# Shaping an antibody to a helical face of very short patch repair endonuclease

The chosen site on this Bacteroidales very short patch repair endonuclease poses a mixed chemical problem. Charged side chains lie among aromatic and aliphatic ones on its helices, beside a short loop. A binder must cover the greasy surface without stranding the polar groups it buries.

Target sequence: MADKMTSQQRHRCMSSIKSLDTKPEMVVRRWLWREGFRYRLHVKSLPGTPDIVLRKLKTVIFVNGCFWHGHIEGECYRPSKSNIEFWTQKIKRNRERDVSNSLALRSKGWKVLVVWECQLIKKRRMETLSALSLKLSEILLDLNGAKRYSVDLK

Starting antibody Fv: VH: EVQLVESGGGLVQPDGSLRLSCAVSGYSVIDGFHMNWIRQTPGKGLEWVASVTSIGRTYYNPSVKGRITISRDGSKNTFYLQMNSLRAEDTAVYYCAKLDFIDGGFLFAVWGQGTLVTVSS VL: DIQLTQSPSSLSASVGDRVTITCRASKSLRFAGLYDLNWYQQKPGRAPKLLIYAASTLHSGVPSRFSGSGSGTDFTLTISSLQPEDFATYYCQQFRDNPLTFGQGTKVEIK

Co-folded model of the target and the binder:
Amino acid sequence: MADKMTSQQRHRCMSSIKSLDTKPEMVVRRWLWREGFRYRLHVKSLPGTPDIVLRKLKTVIFVNGCFWHGHIEGECYRPSKSNIEFWTQKIKRNRERDVSNSLALRSKGWKVLVVWECQLIKKRRMETLSALSLKLSEILLDLNGAKRYSVDLK
Amino acid sequence: EVQLVESGGGLVQPDGSLRLSCAVSGYSVIDGFHMNWIRQTPGKGLEWVASVTSIGRTYYNPSVKGRITISRDGSKNTFYLQMNSLRAEDTAVYYCAKLDFIDGGFLFAVWGQGTLVTVSS
Amino acid sequence: DIQLTQSPSSLSASVGDRVTITCRASKSLRFAGLYDLNWYQQKPGRAPKLLIYAASTLHSGVPSRFSGSGSGTDFTLTISSLQPEDFATYYCQQFRDNPLTFGQGTKVEIK
């Protein structure tokens, strides 16, 4: 791949070397931690092994890749151009599994939040992360109103 | 574009109280603003004092816990640092600084010019 | 608390010299794939100015003669060719854990 770059492409690549290229899940984790939220990762005992588990808020967060999870509602979704039947069935099964996992979590009283990779591109990232923080704060306030003697999120 | 201006410093007696202000322009704090207070004593360097997150959660350096409260007033686009039971070691230039988050990296790129607090009898 | 120890505490150098400042953390500064170590420049009577964040990323508008390197607990700020405007005190600072902490500073004086 690198050996196919032209001189101009290599120059642009060198100019961007100073920029970070942090994975979407890591961006969400770093943001939430600094915001004061504490969590566990990839709890296998929960349906779908959510990426981030905020136990004190009874909330899980999935950070989904748009292709693999079939983000049809987003402009980011691109159906496969090869092995069409295989990938169509694979993504359909993934979407069905996502729905099933979400329903199972909700039936156990969990709030289920999804953050898509397309929402974490540079131009949308801060809006998305700010909205996530506000949603979690709303969940926290609702719990504090119901359980006055708890909770100190550390 | 975003600018921070501290005020409220001055001379105060030991065990006294003082409220510092950090006025924000170029950004509405109700849209989410991580504010930090950082102080610098002559010859000692920089010390983080307190922070308030975009959702209003506060954190304090243990060295000032129980004596200092950070808050915000969205209607005035201003943050405050209430300091009580002041001691000689609280003498410093106090800066407010905005926490920025760029490509997953945390940084302080926007600082005020500072306000001097002097605690002496 | 994470202690940051800078070396040297001060140095004198000539215009054009290569200057190297180190920062050692008492604990790894790695968190979720990044090293949470920043470098600032401060001139007398002024607020600190950000140079480097995430150990090695140059902040917008900072001259390319500044560079950061390192990982884990050991970090370095390098000025490849010292300029007259580089007289200042330099601080490292970590975002890994609260309380946020700064190094004690390194004063750079030009002969």
């Amino acid at each position: 791949m690198a050996d196919k770059m032209t001189s101009q492409q290599r120059h642009r690549c060198m100019s961007s070397i100073k920029s970070l290229d942090t994975k979407p899940e890591m961006v969400v984790r770093r943001w939430l931690w600094r915001e004061g939220f504490r969590y566990r990762l990839h709890v296998k005992s929960l349906p779908g092994t959510p990426d981030i588990v905020l136990r004190k808020l009874k909330t899980v967060i999935f950070v989904n890749g748009c292709f693999w999870h079939g983000h049809i509602e987003g402009e980011c979704y691109r159906p496969s151009k090869s092995n069409i039947e295989f990938w169509t069935q694979k993504i359909k099964r993934n979407r069905e599994r996502d729905v099933s996992n979400s329903l199972a979590l909700r039936s156990k009283g969990w709030k289920v939040l999804v953050v898509w990779e397309c929402q974490l591109i540079k131009k949308r990232r801060m809006e998305t992360l700010s909205a996530l923080s506000l949603k979690l704060s709303e969940i926290l306030l609702d719990l504090n109103g119901a359980k006055r003697y708890s909770v100190d999120l550390k | 574009e975003v600018q921070l201006v501290e005020s409220g410093g001055g001379l105060v007696q030991p065990d006294g109280s003082l409220r510092l202000s950090c006025a924000v322009s170029g950004y509405s704090v109700i849209d989410g603003f991580h504010m930090n207070w950082i102080r610098q004593t002559p010859g000692k360097g920089l010390e983080w004092v307190a922070s308030v997150t975009s959702i209003g959660r506060t954190y304090y350096n243990p060295s000032v816990k129980g004596r200092i409260t950070i808050s915000r007033d969205g209607s005035k686009n201003t943050f405050y640092l209430q300091m009580n039971s002041l001691r000689a070691e609280d003498t410093a230039v106090y800066y407010c600084a905005k926490l920025d988050f760029i490509d997953g990296g945390f940084l302080f790129a926007v600082w005020g010019q500072g306000t001097l607090v002097t605690v002496s009898s | 608390d994470i202690q940051l120890t800078q070396s040297p505490s001060s140095l004198s150098a000539s215009v054009g010299d290569r200057v190297t400042i180190t920062c050692r953390a008492s604990k790894s500064l790695r968190f979720a794939g990044l090293y949470d170590l920043n470098w600032y420049q401060q001139k007398p009577g002024r607020a600190p100015k950000l140079l480097i964040y995430a150990a090695s990323t140059l902040h917008s508008g900072v001259p390319s003669r500044f560079s950061g390197s390192g990982s884990g607990t050991d970090f370095t700020l390098t000025i490849s060719s010292l300029q007259p405007e580089d007289f200042a005190t330099y601080y490292c600072q970590q975002f890994r854990d609260n309380p946020l902490t700064f190094g004690q500073g390194t004063k750079v004086e030009i002969k």

Every structure and outcome here is computed, and none has been tested experimentally. Numbering is sequential along each chain. HC and LC mark the antibody's heavy and light chains, and unprefixed residues belong to the target. Each candidate is built on the best design so far and compared with it.

## The light chain at Arg30 and Arg34

The first candidate, LC Asp36→Tyr, replaces a CDR-L1 residue that forms a salt bridge with Arg30. It is predicted to bind worse, and no reliable pose emerges. Losing the arginine's negative partner is a plausible cause.

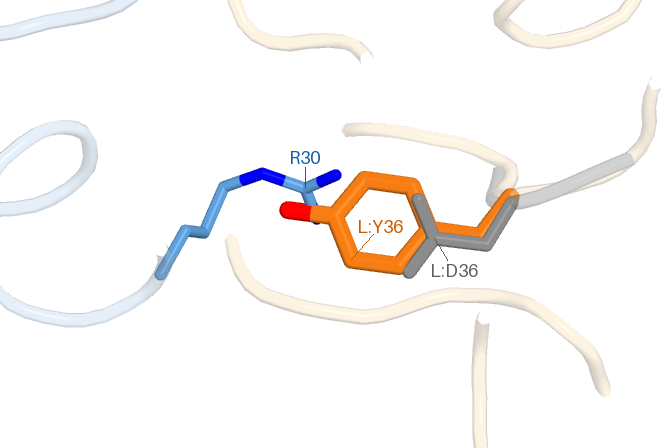
LC Asp36→Tyr near Arg30, overlaid on the earlier pose, with the old side chain gray, the new one orange and target residues blue. Each close-up shows one of several predicted models, with close polar atoms joined by dashes; the text counts only contacts that most of the models share.

In LC Ala54→Leu/Leu100→Glu, the CDR-L2 alanine rests against Leu20 and the CDR-L3 leucine grazes Arg34. The modelled interface deteriorates sharply. With the binding pose uncertain, contacts cannot show which change is responsible.

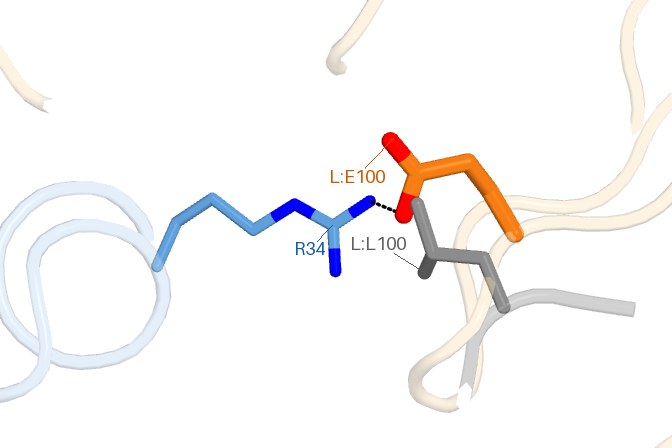
LC Leu100→Glu with target Arg34.

## The heavy chain around Glu35

HC Gly32→Thr/Thr53→Asn alters a CDR-H1 glycine without steady target contact and a CDR-H2 threonine lying against Glu35. The pair is predicted to improve binding greatly and is carried forward. HC Asn53 adds a hydrogen bond to the Glu35 backbone, as does HC Tyr59, while HC Ser54 meets Trp31 and HC Arg57 meets Phe37. The amide may seat the loop better, but HC Thr32 could contribute indirectly despite having no steady contact.

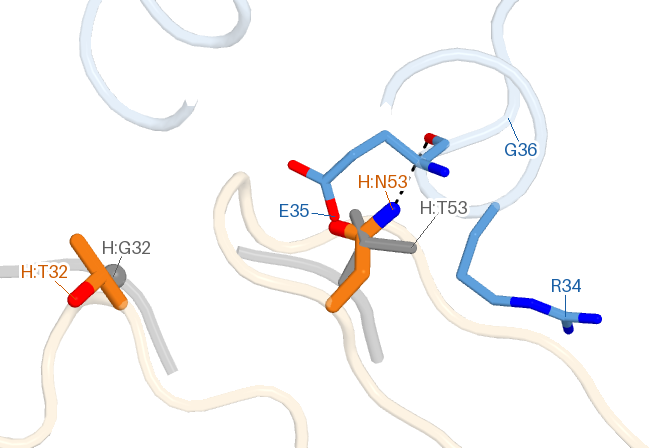
HC Thr53→Asn and HC Gly32→Thr with target Arg34, Glu35 and Gly36.

Next comes HC Asn53→Thr/Arg57→Ile with LC Leu100→Asp. Both heavy-chain residues hydrogen-bond to the backbone around Glu35, and the leucine skims Arg34. This combination is computed to be strongly unfavorable. LC Asp100 gains a salt bridge with Arg34, but the new heavy-chain residues scarcely reach the target and LC Phe95 loses its backbone bond to Arg34. The ion pair apparently cannot repay these losses.

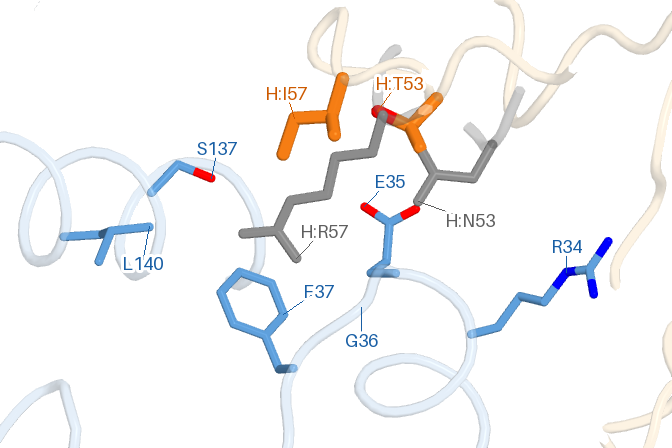
HC Arg57→Ile and HC Asn53→Thr with target Glu35, Gly36, Phe37 and their neighbours.

HC Ser54→Thr modifies a residue that touches Trp31 and hydrogen-bonds to Glu35. The change is predicted to be harmless but no advance, so serine stays. Threonine keeps both interactions and adds packing against Glu35, suggesting that the shared hydroxyl is what matters.

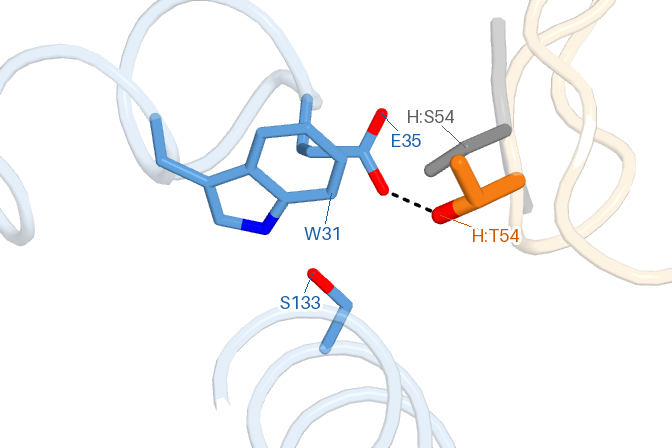
HC Ser54→Thr with target Trp31, Glu35 and Ser133.

## Light-chain loops along the helix

LC Ala32→Phe/Asn98→Phe replaces an alanine against Arg30 and an asparagine hydrogen-bonded to Arg34. The candidate is predicted to bind far worse. LC Phe32 spreads over Met26, Arg29, Arg30 and Tyr39, while LC Phe98 touches Arg34 without the bond. Heavy-chain packing on Arg30, Arg34 and Phe37 is lost, so the rings may prop the partners apart.

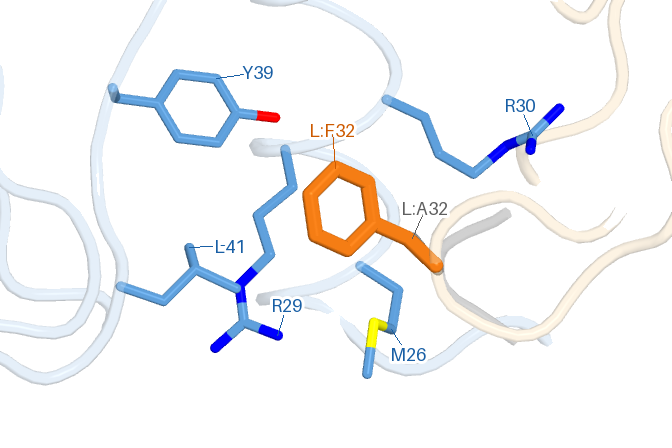
LC Ala32→Phe with target Met26, Arg29, Arg30 and Tyr39.

## CDR-H2 and the Gly36–Phe37 loop

HC Tyr59→Phe removes a hydroxyl that bonds to the Glu35 backbone. The modelled interface improves, and this becomes the best design so far. The ring now lies on Gly36 and Leu153, HC Ile55 reaches Ser137, and HC Phe106 meets Trp31, although HC Arg57 leaves Glu35 and Phe37 for Leu153. Nonpolar packing seems worth more here than the hydrogen bond.

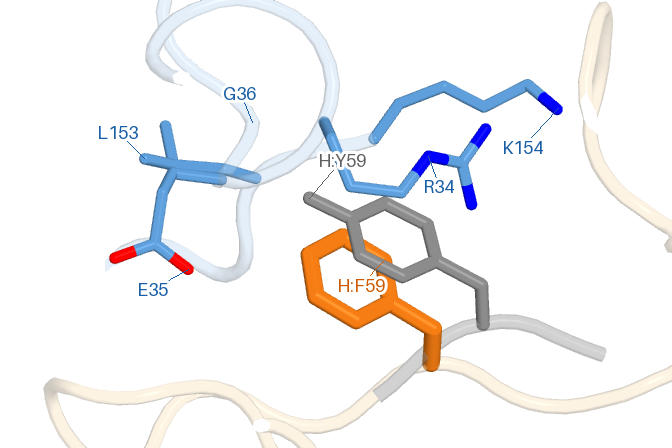
HC Tyr59→Phe with target Glu35, Gly36 and Leu153.

HC Asn53→Thr/Ser54→Thr/Arg57→Ile changes two hydrogen-bonding partners of Glu35 and the arginine on Leu153. Together they are predicted to impair binding. Both threonines keep their bonds and HC Ile57 contacts Gly36, but HC Phe106 leaves Trp31. Since HC Thr54 was tolerated alone, the other changes are likelier causes.

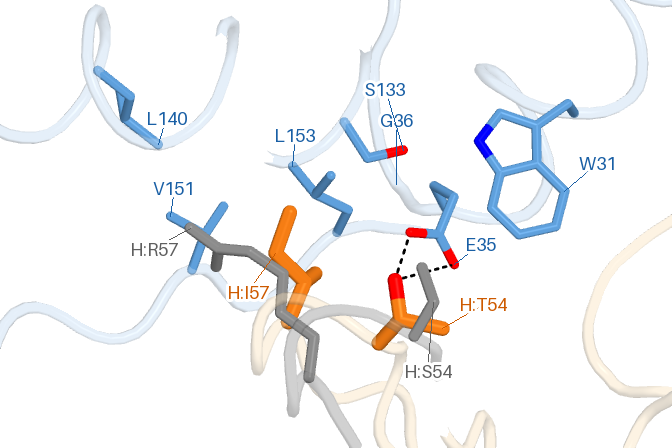
HC Ser54→Thr and HC Arg57→Ile with target Trp31, Glu35, Gly36 and Leu153.

HC Arg57→Tyr/Ile102→Leu with LC Phe95→Ala alters that same arginine, a CDR-H3 residue brushing Arg125, and a residue whose backbone bonds to Arg34. Predicted binding is essentially unchanged, and the set is not kept. HC Tyr57 covers Leu140 and Leu153, HC Leu102 has no steady contact, and LC Ala95 retains the bond, which needs no side chain. Gains and losses in packing elsewhere may cancel.

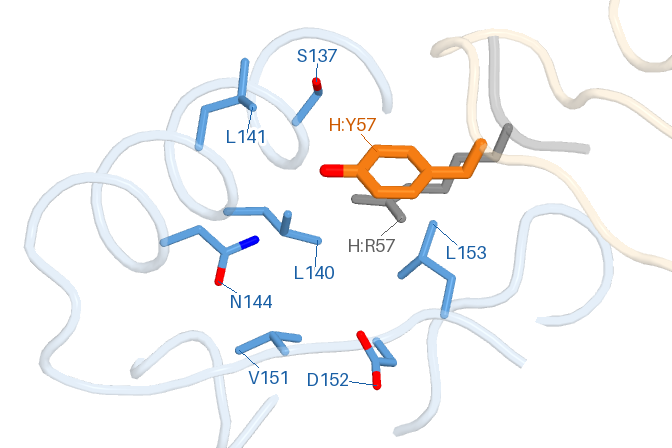
HC Arg57→Tyr with target Leu140, Leu153 and nearby residues.

## CDR-L1 beside Arg30

In LC Phe31→His/Gly33→Glu/Leu34→Phe, the original phenylalanine packs against Arg30 and Trp33 and bonds to Arg30 through its backbone. The leucine also touches Arg30, while the glycine has no steady partner. The set is predicted to be very harmful. The pose shifts, leaving LC His31 at Ser150 and Val151, LC Glu33 just reaching Lys4, and LC Phe34 without steady contact. The original nonpolar cover for Arg30 probably helps position the antibody.

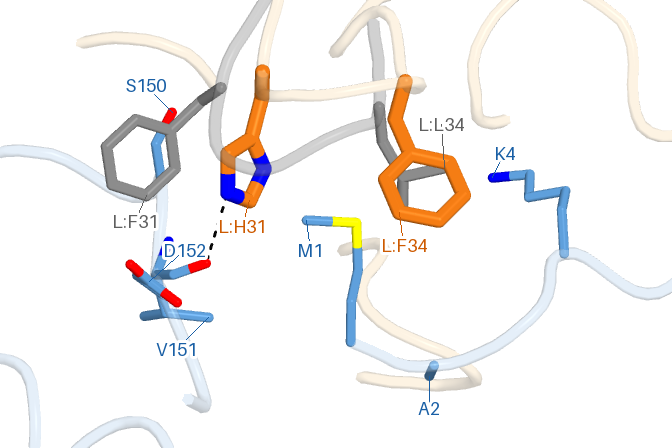
LC Phe31→His and LC Leu34→Phe with target Lys4, Ser150 and Val151, the old binder overlaid on the new pose.

HC Ile102→Leu with LC Ala32→Gly changes the residue near Arg125 and removes a methyl group from Met26 and Arg30. The result is computed to be unfavorable. HC Leu102 only brushes Lys122, and LC Gly32 only brushes Met26, which LC Phe31 now contacts. The lost methyl is the likelier cause, though it is not tested alone.

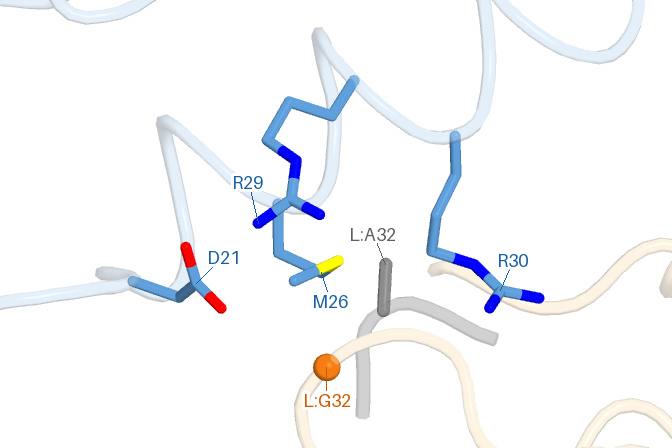
LC Ala32→Gly with target Met26, Arg29 and Arg30.

## Both chains around Arg34 and Glu35

HC Arg57→Tyr with LC Asp97→Arg/Asn98→Val replaces the Leu153 contact, an aspartate at the edge of Arg34, and the asparagine bonded to Arg34. This candidate is predicted to bind worse. All the new side chains make only glancing contact, and HC Ser54 loses its backbone bond to Glu35. Removing a hydrogen-bond acceptor while adding positive charge probably suits Arg34 poorly.

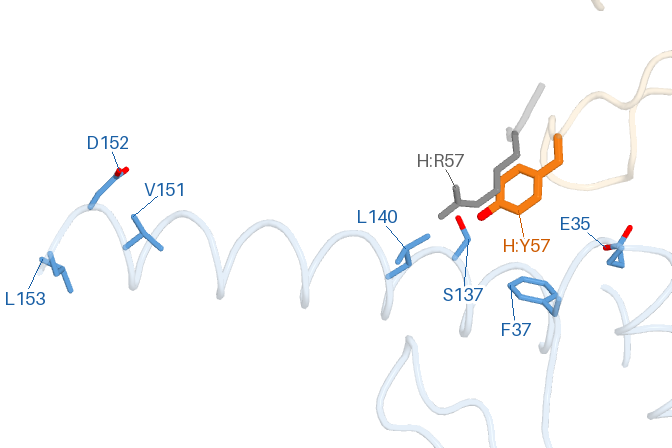
HC Arg57→Tyr with target Glu35, Phe37, Ser137 and Leu140.

HC Asn53→Thr/Ala109→Gly changes the asparagine bonded to the Glu35 backbone and a CDR-H3 alanine without steady target contact. The modelled interface deteriorates. HC Thr53 keeps only packing, HC Arg57 takes up a bond to that backbone, and HC Ile55 leaves Ser137. Every return to threonine accompanies a decline, even when the bond survives, so asparagine may simply fit better, although other changes always come with it.

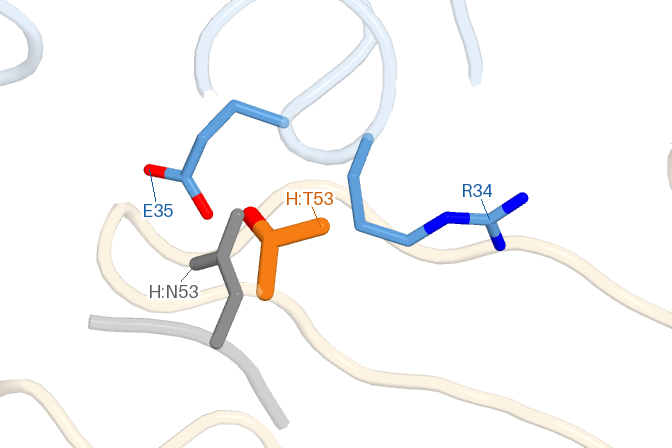
HC Asn53→Thr with target Arg34 and Glu35.

HC Arg57→Phe/Leu99→Glu/Gly105→Ala replaces the arginine on Leu153, a CDR-H3 leucine against Arg34, and a glycine skimming Arg30. The set is predicted to be helpful and is kept. HC Phe57 packs on Phe37, HC Glu99 adds a salt bridge while still lying against Arg34, and HC Ala105 remains marginal. LC Phe95 trades its bond to Arg34 for packing. Aromatic contact and charge pairing are both plausible contributors, but neither is isolated.

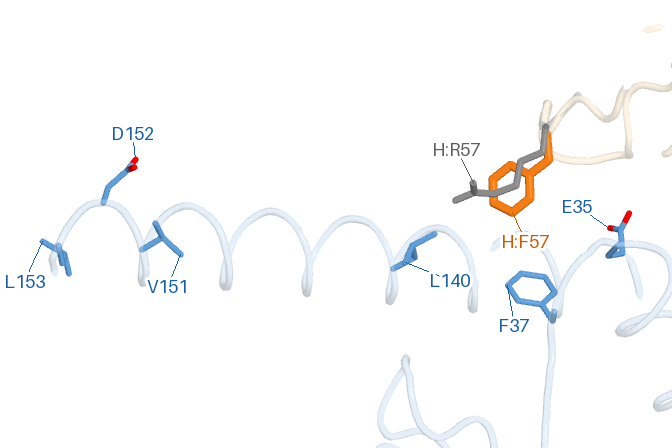
HC Arg57→Phe with target Phe37, Leu153 and their surroundings.

## What the target asks of a binder

The best design overall carries HC Gly32→Thr/Thr53→Asn/Arg57→Phe/Tyr59→Phe/Leu99→Glu/Gly105→Ala and the original light chain. It has a confidently modelled interface and is predicted to bind far better than the start.

Final design: VH: EVQLVESGGGLVQPDGSLRLSCAVSGYSVIDTFHMNWIRQTPGKGLEWVASVNSIGFTFYNPSVKGRITISRDGSKNTFYLQMNSLRAEDTAVYYCAKEDFIDGAFLFAVWGQGTLVTVSS VL: DIQLTQSPSSLSASVGDRVTITCRASKSLRFAGLYDLNWYQQKPGRAPKLLIYAASTLHSGVPSRFSGSGSGTDFTLTISSLQPEDFATYYCQQFRDNPLTFGQGTKVEIK

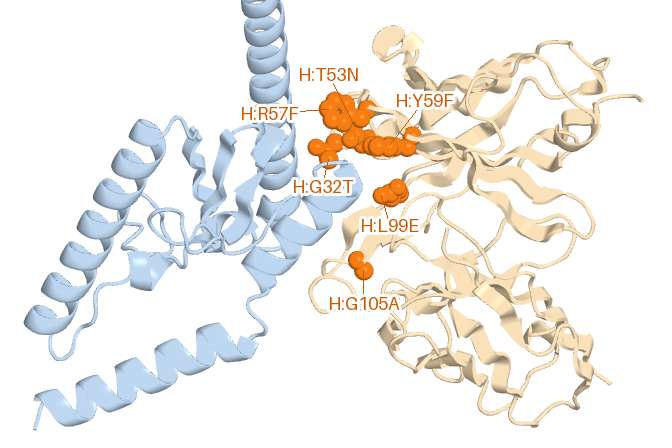
The final complex, with the target pale blue, the binder pale orange and side chains that differ from the start as orange spheres.

The predictions favor giving Arg30 and Arg34 both polar partners and nonpolar cover. Arg30 pairs with LC Asp36 amid LC Phe31, LC Leu34 and the small LC Ala32. Arg34 takes a carboxylate from HC Glu99 and a hydrogen bond from LC Asn98. Glu35 suits an amide at HC 53 and a small hydroxyl side chain at HC 54, while the Gly36–Phe37 loop suits phenylalanines at HC 57 and HC 59.

Other contacts in the final model include HC Thr32 bonding to Ser130, HC Phe101 against Val27, Trp31, Met126 and Leu129, HC Phe106 across Arg30, Trp31 and Arg34, and HC Asp103 pairing with Lys122. The last three residues are never varied, so their importance is inferred from structure alone.

The predictions discourage losing the LC 36 charge and, less directly because those changes came in groups, reshaping CDR-L1, placing nonpolar residues at LC 98, acids at LC 100, or isoleucine at HC 57. An added contact appears to help only when the surrounding interface stays seated.